The starting design was a nanobody modelled against a polymerase nucleotidyl transferase domain-containing protein. All structures here were computed, and every verdict on binding came from a prediction about the interface, not a measurement.

Target sequence: MVNTEILQEATNRLVSRFHPQRIVLFGSQARGTADIHSDVDLLVICDFQGNRRELMVSMDRSLKGLGFARDIVVLKPEEFERDRDIPGTIAQPASREGKVLYERH

Starting nanobody: EVQLVESGGGLVQPGGSLTLSCAASGFTFSRYSMAWYRQAPGKKRELVAGISSDGFLNYMDSVKGRFTISRDNAKNSVYLQMNSLRAEDTAVYYCAARLYSSGSLSEYWGQGTLVTVSS

Here is the predicted structure of the unmutated complex.
């Protein structure tokens, strides 16, 4: 139930600040089954070095003030490709049901 | 014609300091997120520090507390103050500008400036 304009602004911030390869909306928002208590599940596919948790916190902090609950997961491109067909991973539902919000190229 | 011109690179001893500068022209600087990237031989280019149009800061873990990014919109310039330099900071440093809006990405890169940290 996230406003499209808010989701677009979130995408703009993530791309401009972190230059990811892809951003994918997944989970209940992507399936169309979200209610007012549902988080917005965002997968950010991004090359990075260093601590994954700290990067996720930085990305979440960049969306402060937009007024929606969210979960941000960061995967490297090679991790996404490795896992996209493996049950139990984040990459599989994102690949099968996800809505691509941004893709480089 | 868009230009990003880096300066301030050079040879410095471990523990030393350098200030990198990037002068921009040909676009509306104040609307862009600015960043410094670096690439060491045999490694992928990596984000070092970024500063958004409204001042949001991010740093890679290994430079936190040692490097400071800043921007001066009146001078169309972005800076990287590098302190407590280490051998692993040796790389070519690139200035980058990004604006993503309405599904469109504008992205510009400088030519790079070499920083060598060697005893």
């Amino acid at each position: 139930m996230v406003n499209t304009e808010i989701l677009q602004e979130a995408t703009n911030r993530l791309v401009s600040r972190f230059h990811p390869q892809r951003i994918v909306l997944f989970g209940s928002q992507a399936r169309g089954t979200a209610d007012i208590h549902s988080d917005v599940d965002l997968l950010v596919i991004c090359d990075f070095q260093g601590n994954r948790r700290e990067l996720m916190v930085s990305m979440d902090r960049s969306l402060k003030g937009l007024g929606f609950a969210r979960d941000i997961v960061v995967l490297k491109p090679e991790e996404f490709e490795r896992d996209r067909d493996i049950p139990g991973t984040i990459a599989q539902p994102a690949s099968r049901e996800g809505k691509v919000l941004y893709e480089r190229h | 014609e868009v230009q990003l011109v880096e300066s301030g690179g050079g040879l410095v001893q471990p523990g030393g300091s350098l200030t990198l500068s990037c002068a921009a022209s040909g676009f509306t600087f104040s609307r862009y997120s600015m960043a410094w990237y670096r690439q060491a031989p045999g490694k992928k280019r990596e984000l070092v520090a970024g500063i958004s149009s409204d001042g949001f800061l991010n740093y890679m873990d290994s430079v936190k507390g040692r490097f400071t990014i800043s921007r001066d919109n009146a001078k169309n310039s972005v800076y990287l103050q590098m302190n407590s330099l280490r051998a692993e900071d040796t790389a070519v440093y690139y200035c980058a500008a990004r604006l993503y809006s309405s599904g469109s990405l504008s992205e510009y890169w400088g030519q790079g400036t070499l920083v060598t940290v060697s005893s």

Numbering runs sequentially along each chain, not by an antibody scheme. In CDR3, Y100 lay against target T11, N12, V15 and Y102 and made a backbone hydrogen bond to target S16, while R98 and E107 hydrogen-bonded to target H19. S33 of CDR1 rested on target S16. In CDR2, S52, D54 and F56 gathered around target R17, and N58 met target F18. Framework residues K44 and K64 formed salt bridges with target D47 and E54, respectively.

Each variant was built on and compared with the template, meaning the best design up to that point.

## Variant 1: S53D, S101Y

The binder bearing S53D and S101Y was predicted to engage the target more tightly than the starting design, and became the template. D53 brought a negative charge to the fringe of target R17, while Y101, like the serine, only grazed target N12. Binder F56 gained contact with target F18, and binder S102 a backbone hydrogen bond to target N12. Neither mutation could be credited alone.

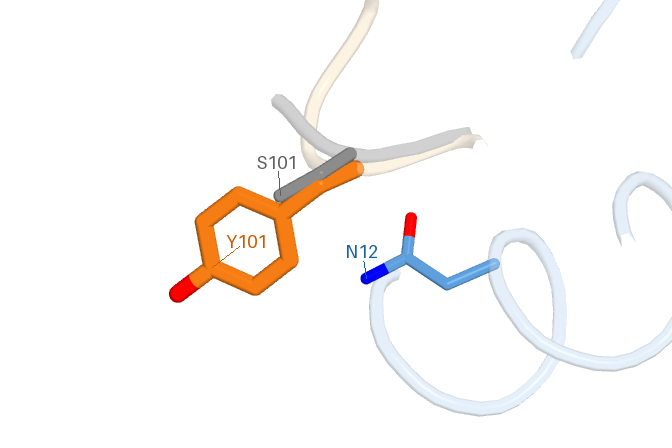
S101Y beside target N12, with the old side chain gray, the new one orange and the target blue. The close-ups each come from a single predicted structure, whose polar contacts are dashed; a bond that most other predictions lack is treated as absent in the text.

## Variant 2: D53Y, Y100P, L105Q

Predicted binding with D53Y, Y100P and L105Q worsened sharply, leaving no reliable pose. Binder D53 and L105 had been peripheral, so suspicion fell on Y100P, which removed a well-packed ring and constrained the CDR3 backbone.

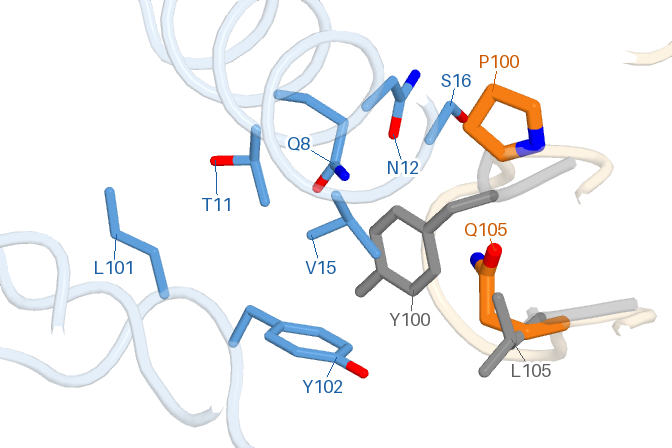
Y100P and L105Q laid onto the template's pose, near target N12, V15 and Y102.

## Variant 3: N58V, Y100I

N58V and Y100I rendered the modelled binder far less sticky, and it could not be placed with confidence. Valine could not keep the asparagine's hydrogen bond to target S58, and isoleucine lacked the tyrosine's broad face. Either loss might have been responsible.

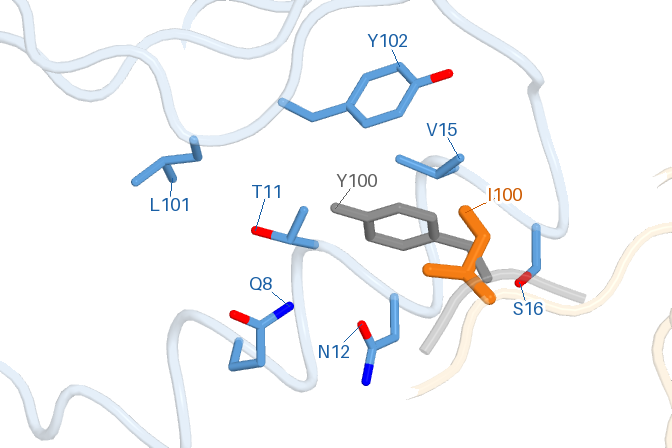
Y100I laid onto the template's pose, near target T11, N12, V15 and Y102.

## Variant 4: R98S, Y101P

For R98S with Y101P, the prediction was a much looser binder with no settled pose. Binder R98 had hydrogen-bonded to target H19 and the backbone of target S16. Y101 had hardly touched the target, but proline may have distorted CDR3, so the result did not show that the arginine was needed.

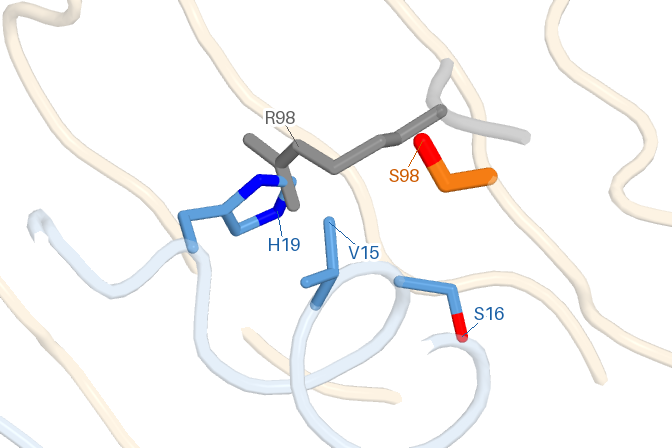
R98S beside target V15, S16 and H19.

## Variant 5: Y101F

The Y101F variant's computed binding was on par with the template's, and it was not kept. Both rings merely brushed target N12, suggesting that the tyrosine's hydroxyl contributed little.

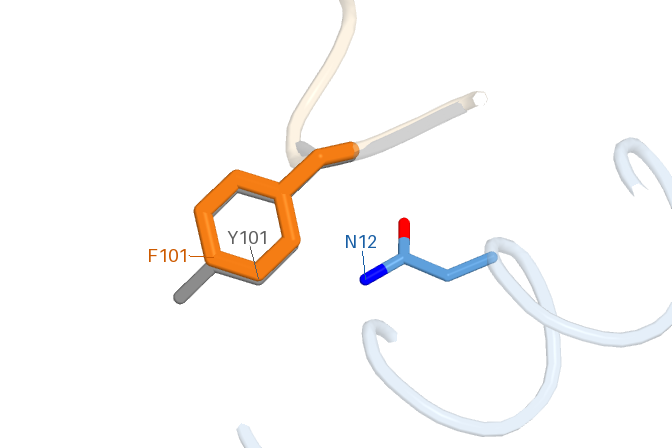
Y101F beside target N12.

## Variant 6: Y100I

With Y100I alone, the binder was expected to hold the target far more loosely, and no dependable pose emerged. This mutation was therefore damaging even without N58V. Isoleucine, branched close to the backbone, probably fitted poorly where the flat ring had spanned target T11, N12, V15 and Y102.

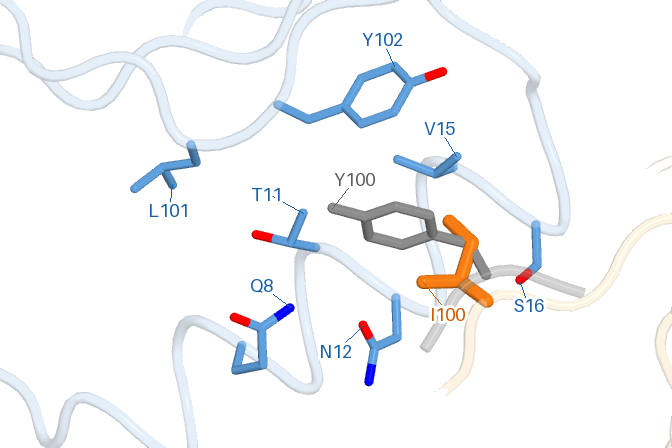
Y100I overlaid on the template's pose, beside target N12, V15, S16 and Y102.

## Variant 7: S52F, R98Q

The binder bearing S52F and R98Q was predicted to engage the target far less tightly, with no trustworthy pose. Phenylalanine may have crowded the spot where the small serine met target R17, although the simultaneous change opposite target S16 and H19 left the cause open.

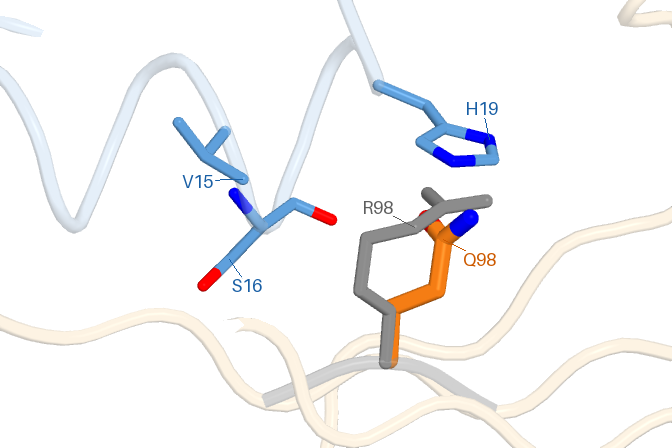
R98Q laid onto the template's pose, near target V15, S16 and H19.

## Variant 8: S102D

Predicted binding with S102D held, and the template stayed. This CDR3 position's backbone hydrogen bond to target N12 gave way to a glancing contact, and binder R98 lost its bond to the backbone of target S16. Neither bond appeared decisive.

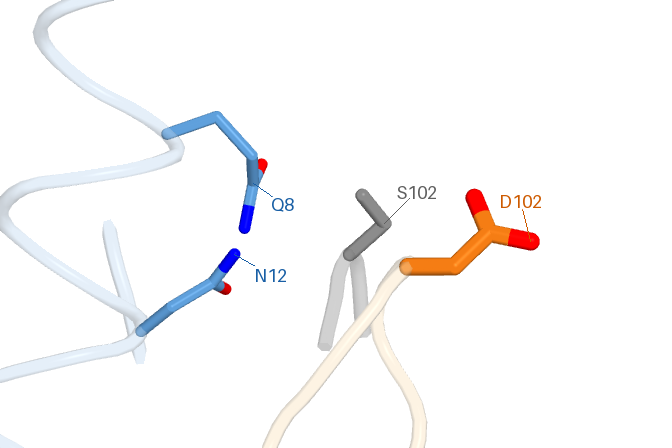
S102D beside target Q8 and N12.

## Variant 9: S33N

S33N made the modelled binder much less sticky and left its placement uncertain. The CDR1 serine had sat directly against target S16. Asparagine is also polar but larger, so lack of room was a plausible cause.

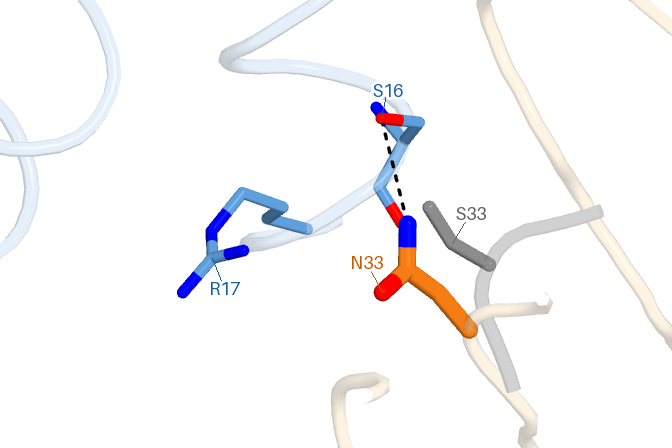
S33N beside target S16 and R17.

## Variant 10: R98A, Y101S, S104E

For R98A, Y101S and S104E, the prediction was a tighter binder, and all three entered the template. A98 gave up the arginine's hydrogen bonds, the restored S101 skimmed target N12, and E104 made no lasting contact. However, framework Y37 now packed against and hydrogen-bonded to target H19, and binder E107 formed a salt bridge with target R104. Removing a long, positive side chain may have let these neighbours engage, though no variant isolated that effect.

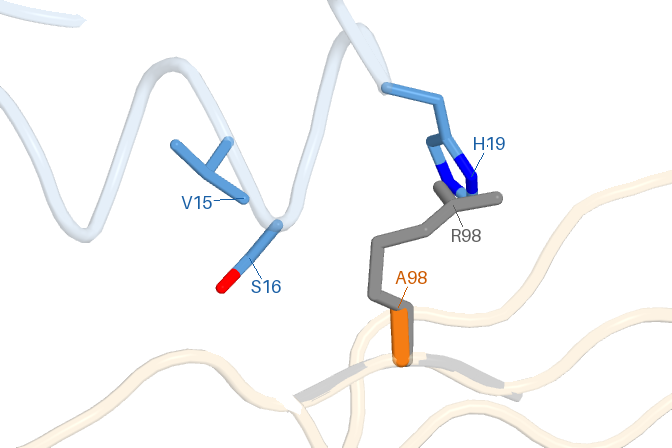
R98A beside target V15, S16 and H19.

## Variant 11: Y100A

The Y100A variant's computed binding was weaker than the template's. Alanine still touched target N12 and V15, but lost target T11 and Y102 and the backbone hydrogen bond to target S16. Binder L105 gained contact with target V15, apparently too little to replace the ring.

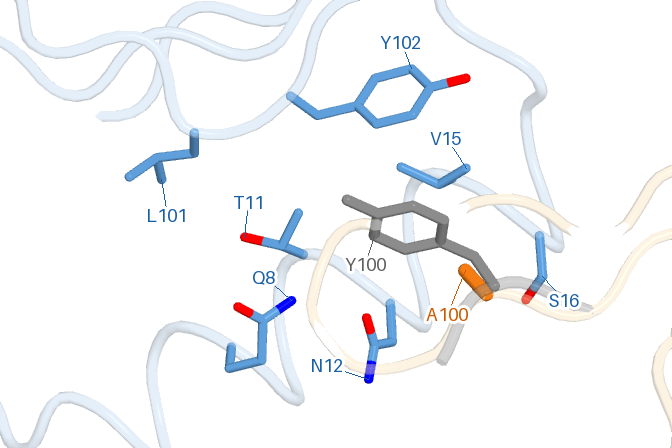
Y100A among target T11, N12, V15, S16 and Y102.

## Variant 12: N58Y

With N58Y, the binder was expected to hold the target far more tightly, and this became the template. The asparagine had touched only target F18, whereas tyrosine also reached target L55 and S58, probably because a ring suited this largely hydrophobic patch. Binder L47 also settled against target F18, and binder L57 gained a backbone hydrogen bond to target R61, although binder D61 let go of target N51.

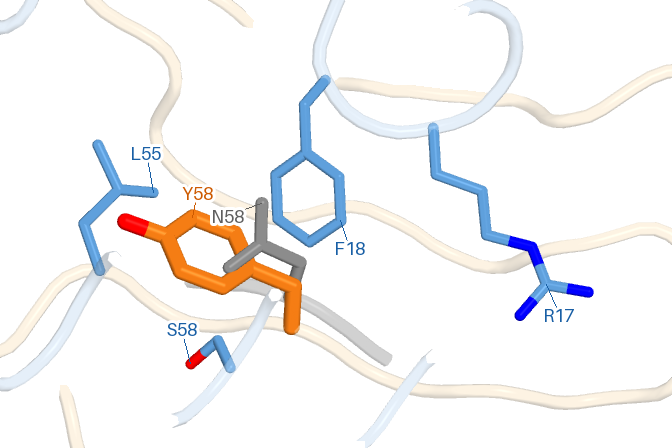
N58Y beside target F18, L55 and S58.

## Variant 13: F56L, A98D

The binder bearing F56L and A98D was predicted to engage the target much less tightly, and found no convincing pose. Leucine replaced a ring that had covered target R17, F18, R61 and S62, while aspartate put a charge where alanine had rested on target S16 and H19. Lost packing or a partly buried charge could each have hurt.

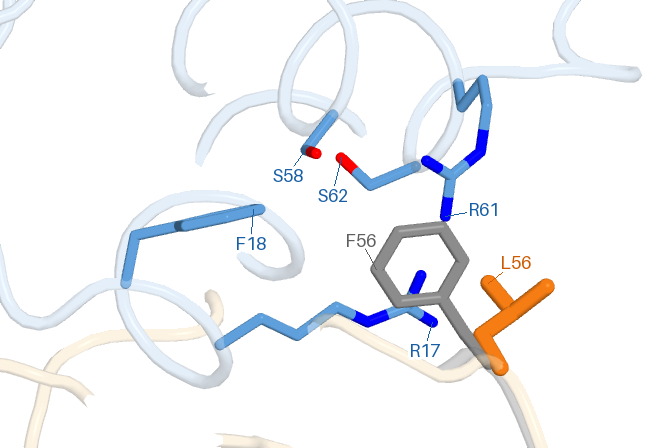
F56L laid onto the template's pose, near target R17, F18, R61 and S62.

## Variant 14: Y100H

Predicted binding with Y100H worsened greatly, and the pose shifted. Histidine kept the backbone hydrogen bond to target S16 but none of the tyrosine's packing, and binder A98 lost contact with target H19. A smaller, more polar ring seemed unable to anchor CDR3.

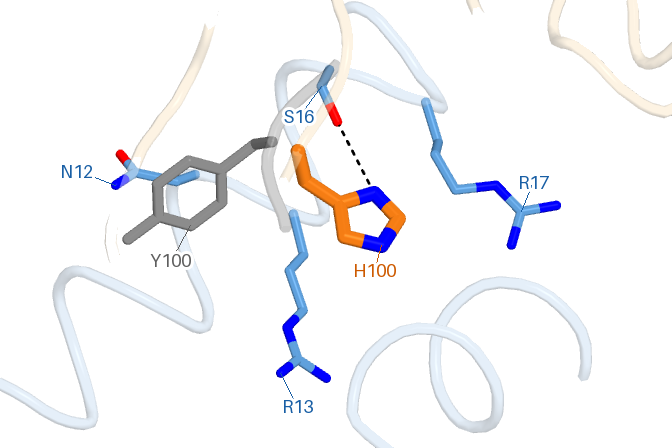
Y100H, with the old binder laid onto the new pose, near target N12, R13, S16 and R17.

## Variant 15: S33G, A96V, L99N

S33G, A96V and L99N left the modelled binder far less sticky, without a reliable pose. Glycine removed the side chain lying on target S16. Binder A96 and L99 had scarcely met the target but might have supported the shape of CDR3, so blame could not be assigned.

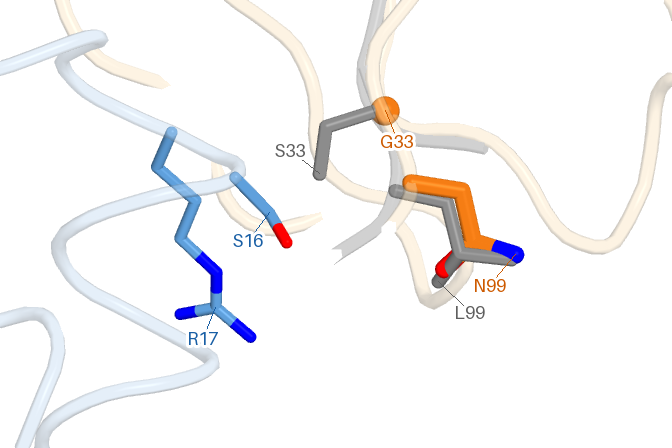
S33G and L99N laid onto the template's pose, near target S16 and R17.

## Variant 16: S52D, A98I, S101P

For S52D, A98I and S101P, the prediction was a much looser binder. D52 gained a salt bridge with target R17, but I98 lost the alanine's contact with target H19, and binder Y100 lost its backbone hydrogen bond to target S16. Isoleucine or proline may have disturbed CDR3, and the added charge pair did not rescue the combination.

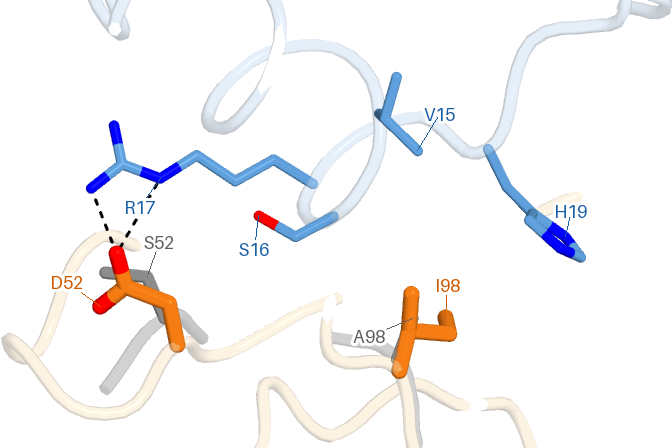
A98I and S52D beside target V15, S16, R17 and H19.

## Variant 17: S52A

The S52A variant's computed binding was stronger than the template's, and the mutation was carried forward. Alanine lay against target R17 as serine had, and binder D53 now formed a salt bridge with that arginine. Binder D61 also lost its like-charge contact with target E54. Dropping the hydroxyl may have allowed a small adjustment that improved both electrostatic relationships.

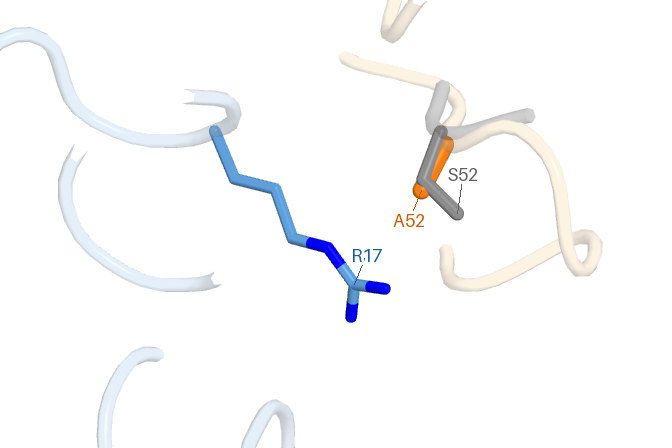
S52A beside target R17.

## Variant 18: Y58H, L105R

With Y58H and L105R, the binder was expected to hold the target far more loosely, and its pose was unresolved. Histidine offered less hydrophobic surface to target F18 and L55, while arginine put a positive charge where leucine had grazed target R104. Either could have contributed.

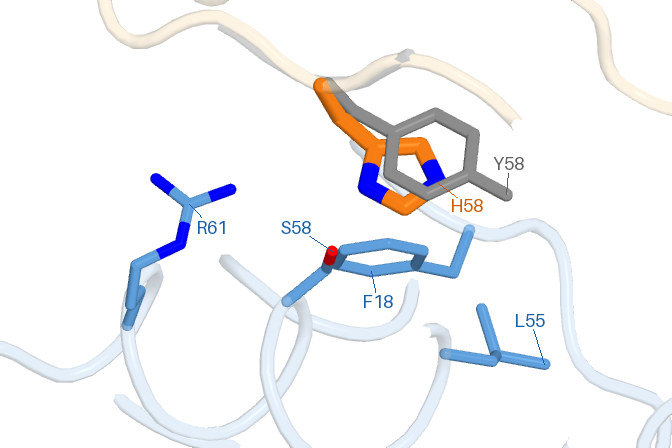
Y58H laid onto the template's pose, near target F18, L55, S58 and R61.

## Variant 19: F56S, E107N

The binder bearing F56S and E107N was predicted to engage the target far less tightly, and could not be reliably placed. Serine removed the ring from target R17, F18, R61 and S62, and neutral asparagine could not keep the salt bridge to target R104. The two losses could not be separated.

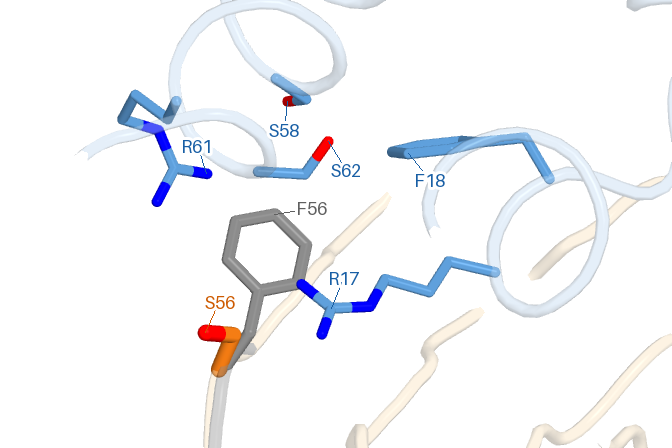
F56S laid onto the template's pose, near target R17, F18, R61 and S62.

## The resulting design

Variant 17 was the best overall, differing from the start by S52A, S53D, N58Y, R98A and S104E. Its interface was modelled with confidence, and its predicted binding was far stronger than the starting design's.

Final nanobody: EVQLVESGGGLVQPGGSLTLSCAASGFTFSRYSMAWYRQAPGKKRELVAGIADDGFLYYMDSVKGRFTISRDNAKNSVYLQMNSLRAEDTAVYYCAAALYSSGELSEYWGQGTLVTVSS

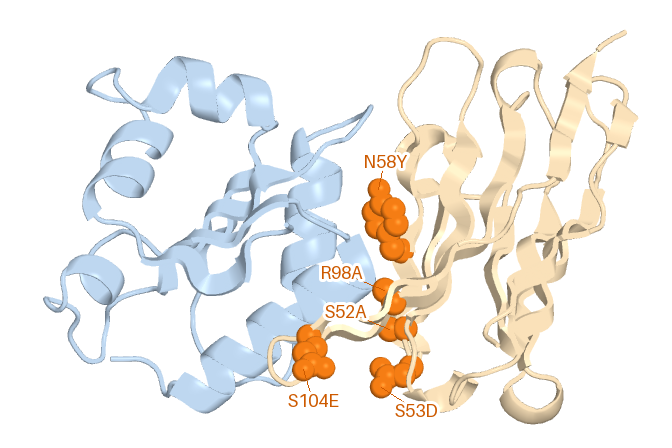
The final complex, with the target pale blue, the binder pale orange and side chains that differ from the start as orange spheres.

The predictions favored an interface carried by aromatic side chains. The clearest cases were binder Y100, across target T11, N12, V15 and Y102, and binder Y58, on target F18 and L55. Binder F56 also packed broadly, though it was only ever replaced alongside other mutations.

Around these rings, the models preferred small residues facing target S16 and R17: serine at binder position 33, alanine at 52 and, less certainly, alanine at 98. Complementary charges completed the site, with binder D53 and D54 on target R17, binder E107 on target R104, and framework K44 and K64 on target D47 and E54. Binder positions 101 and 102 tolerated some change.

The predictions argued against isoleucine, histidine or alanine at binder position 100 and asparagine at 33. On the weaker evidence of combined mutations, they also discouraged prolines in CDR3, bulk at 52, and smaller replacements for the rings at 56 and 58.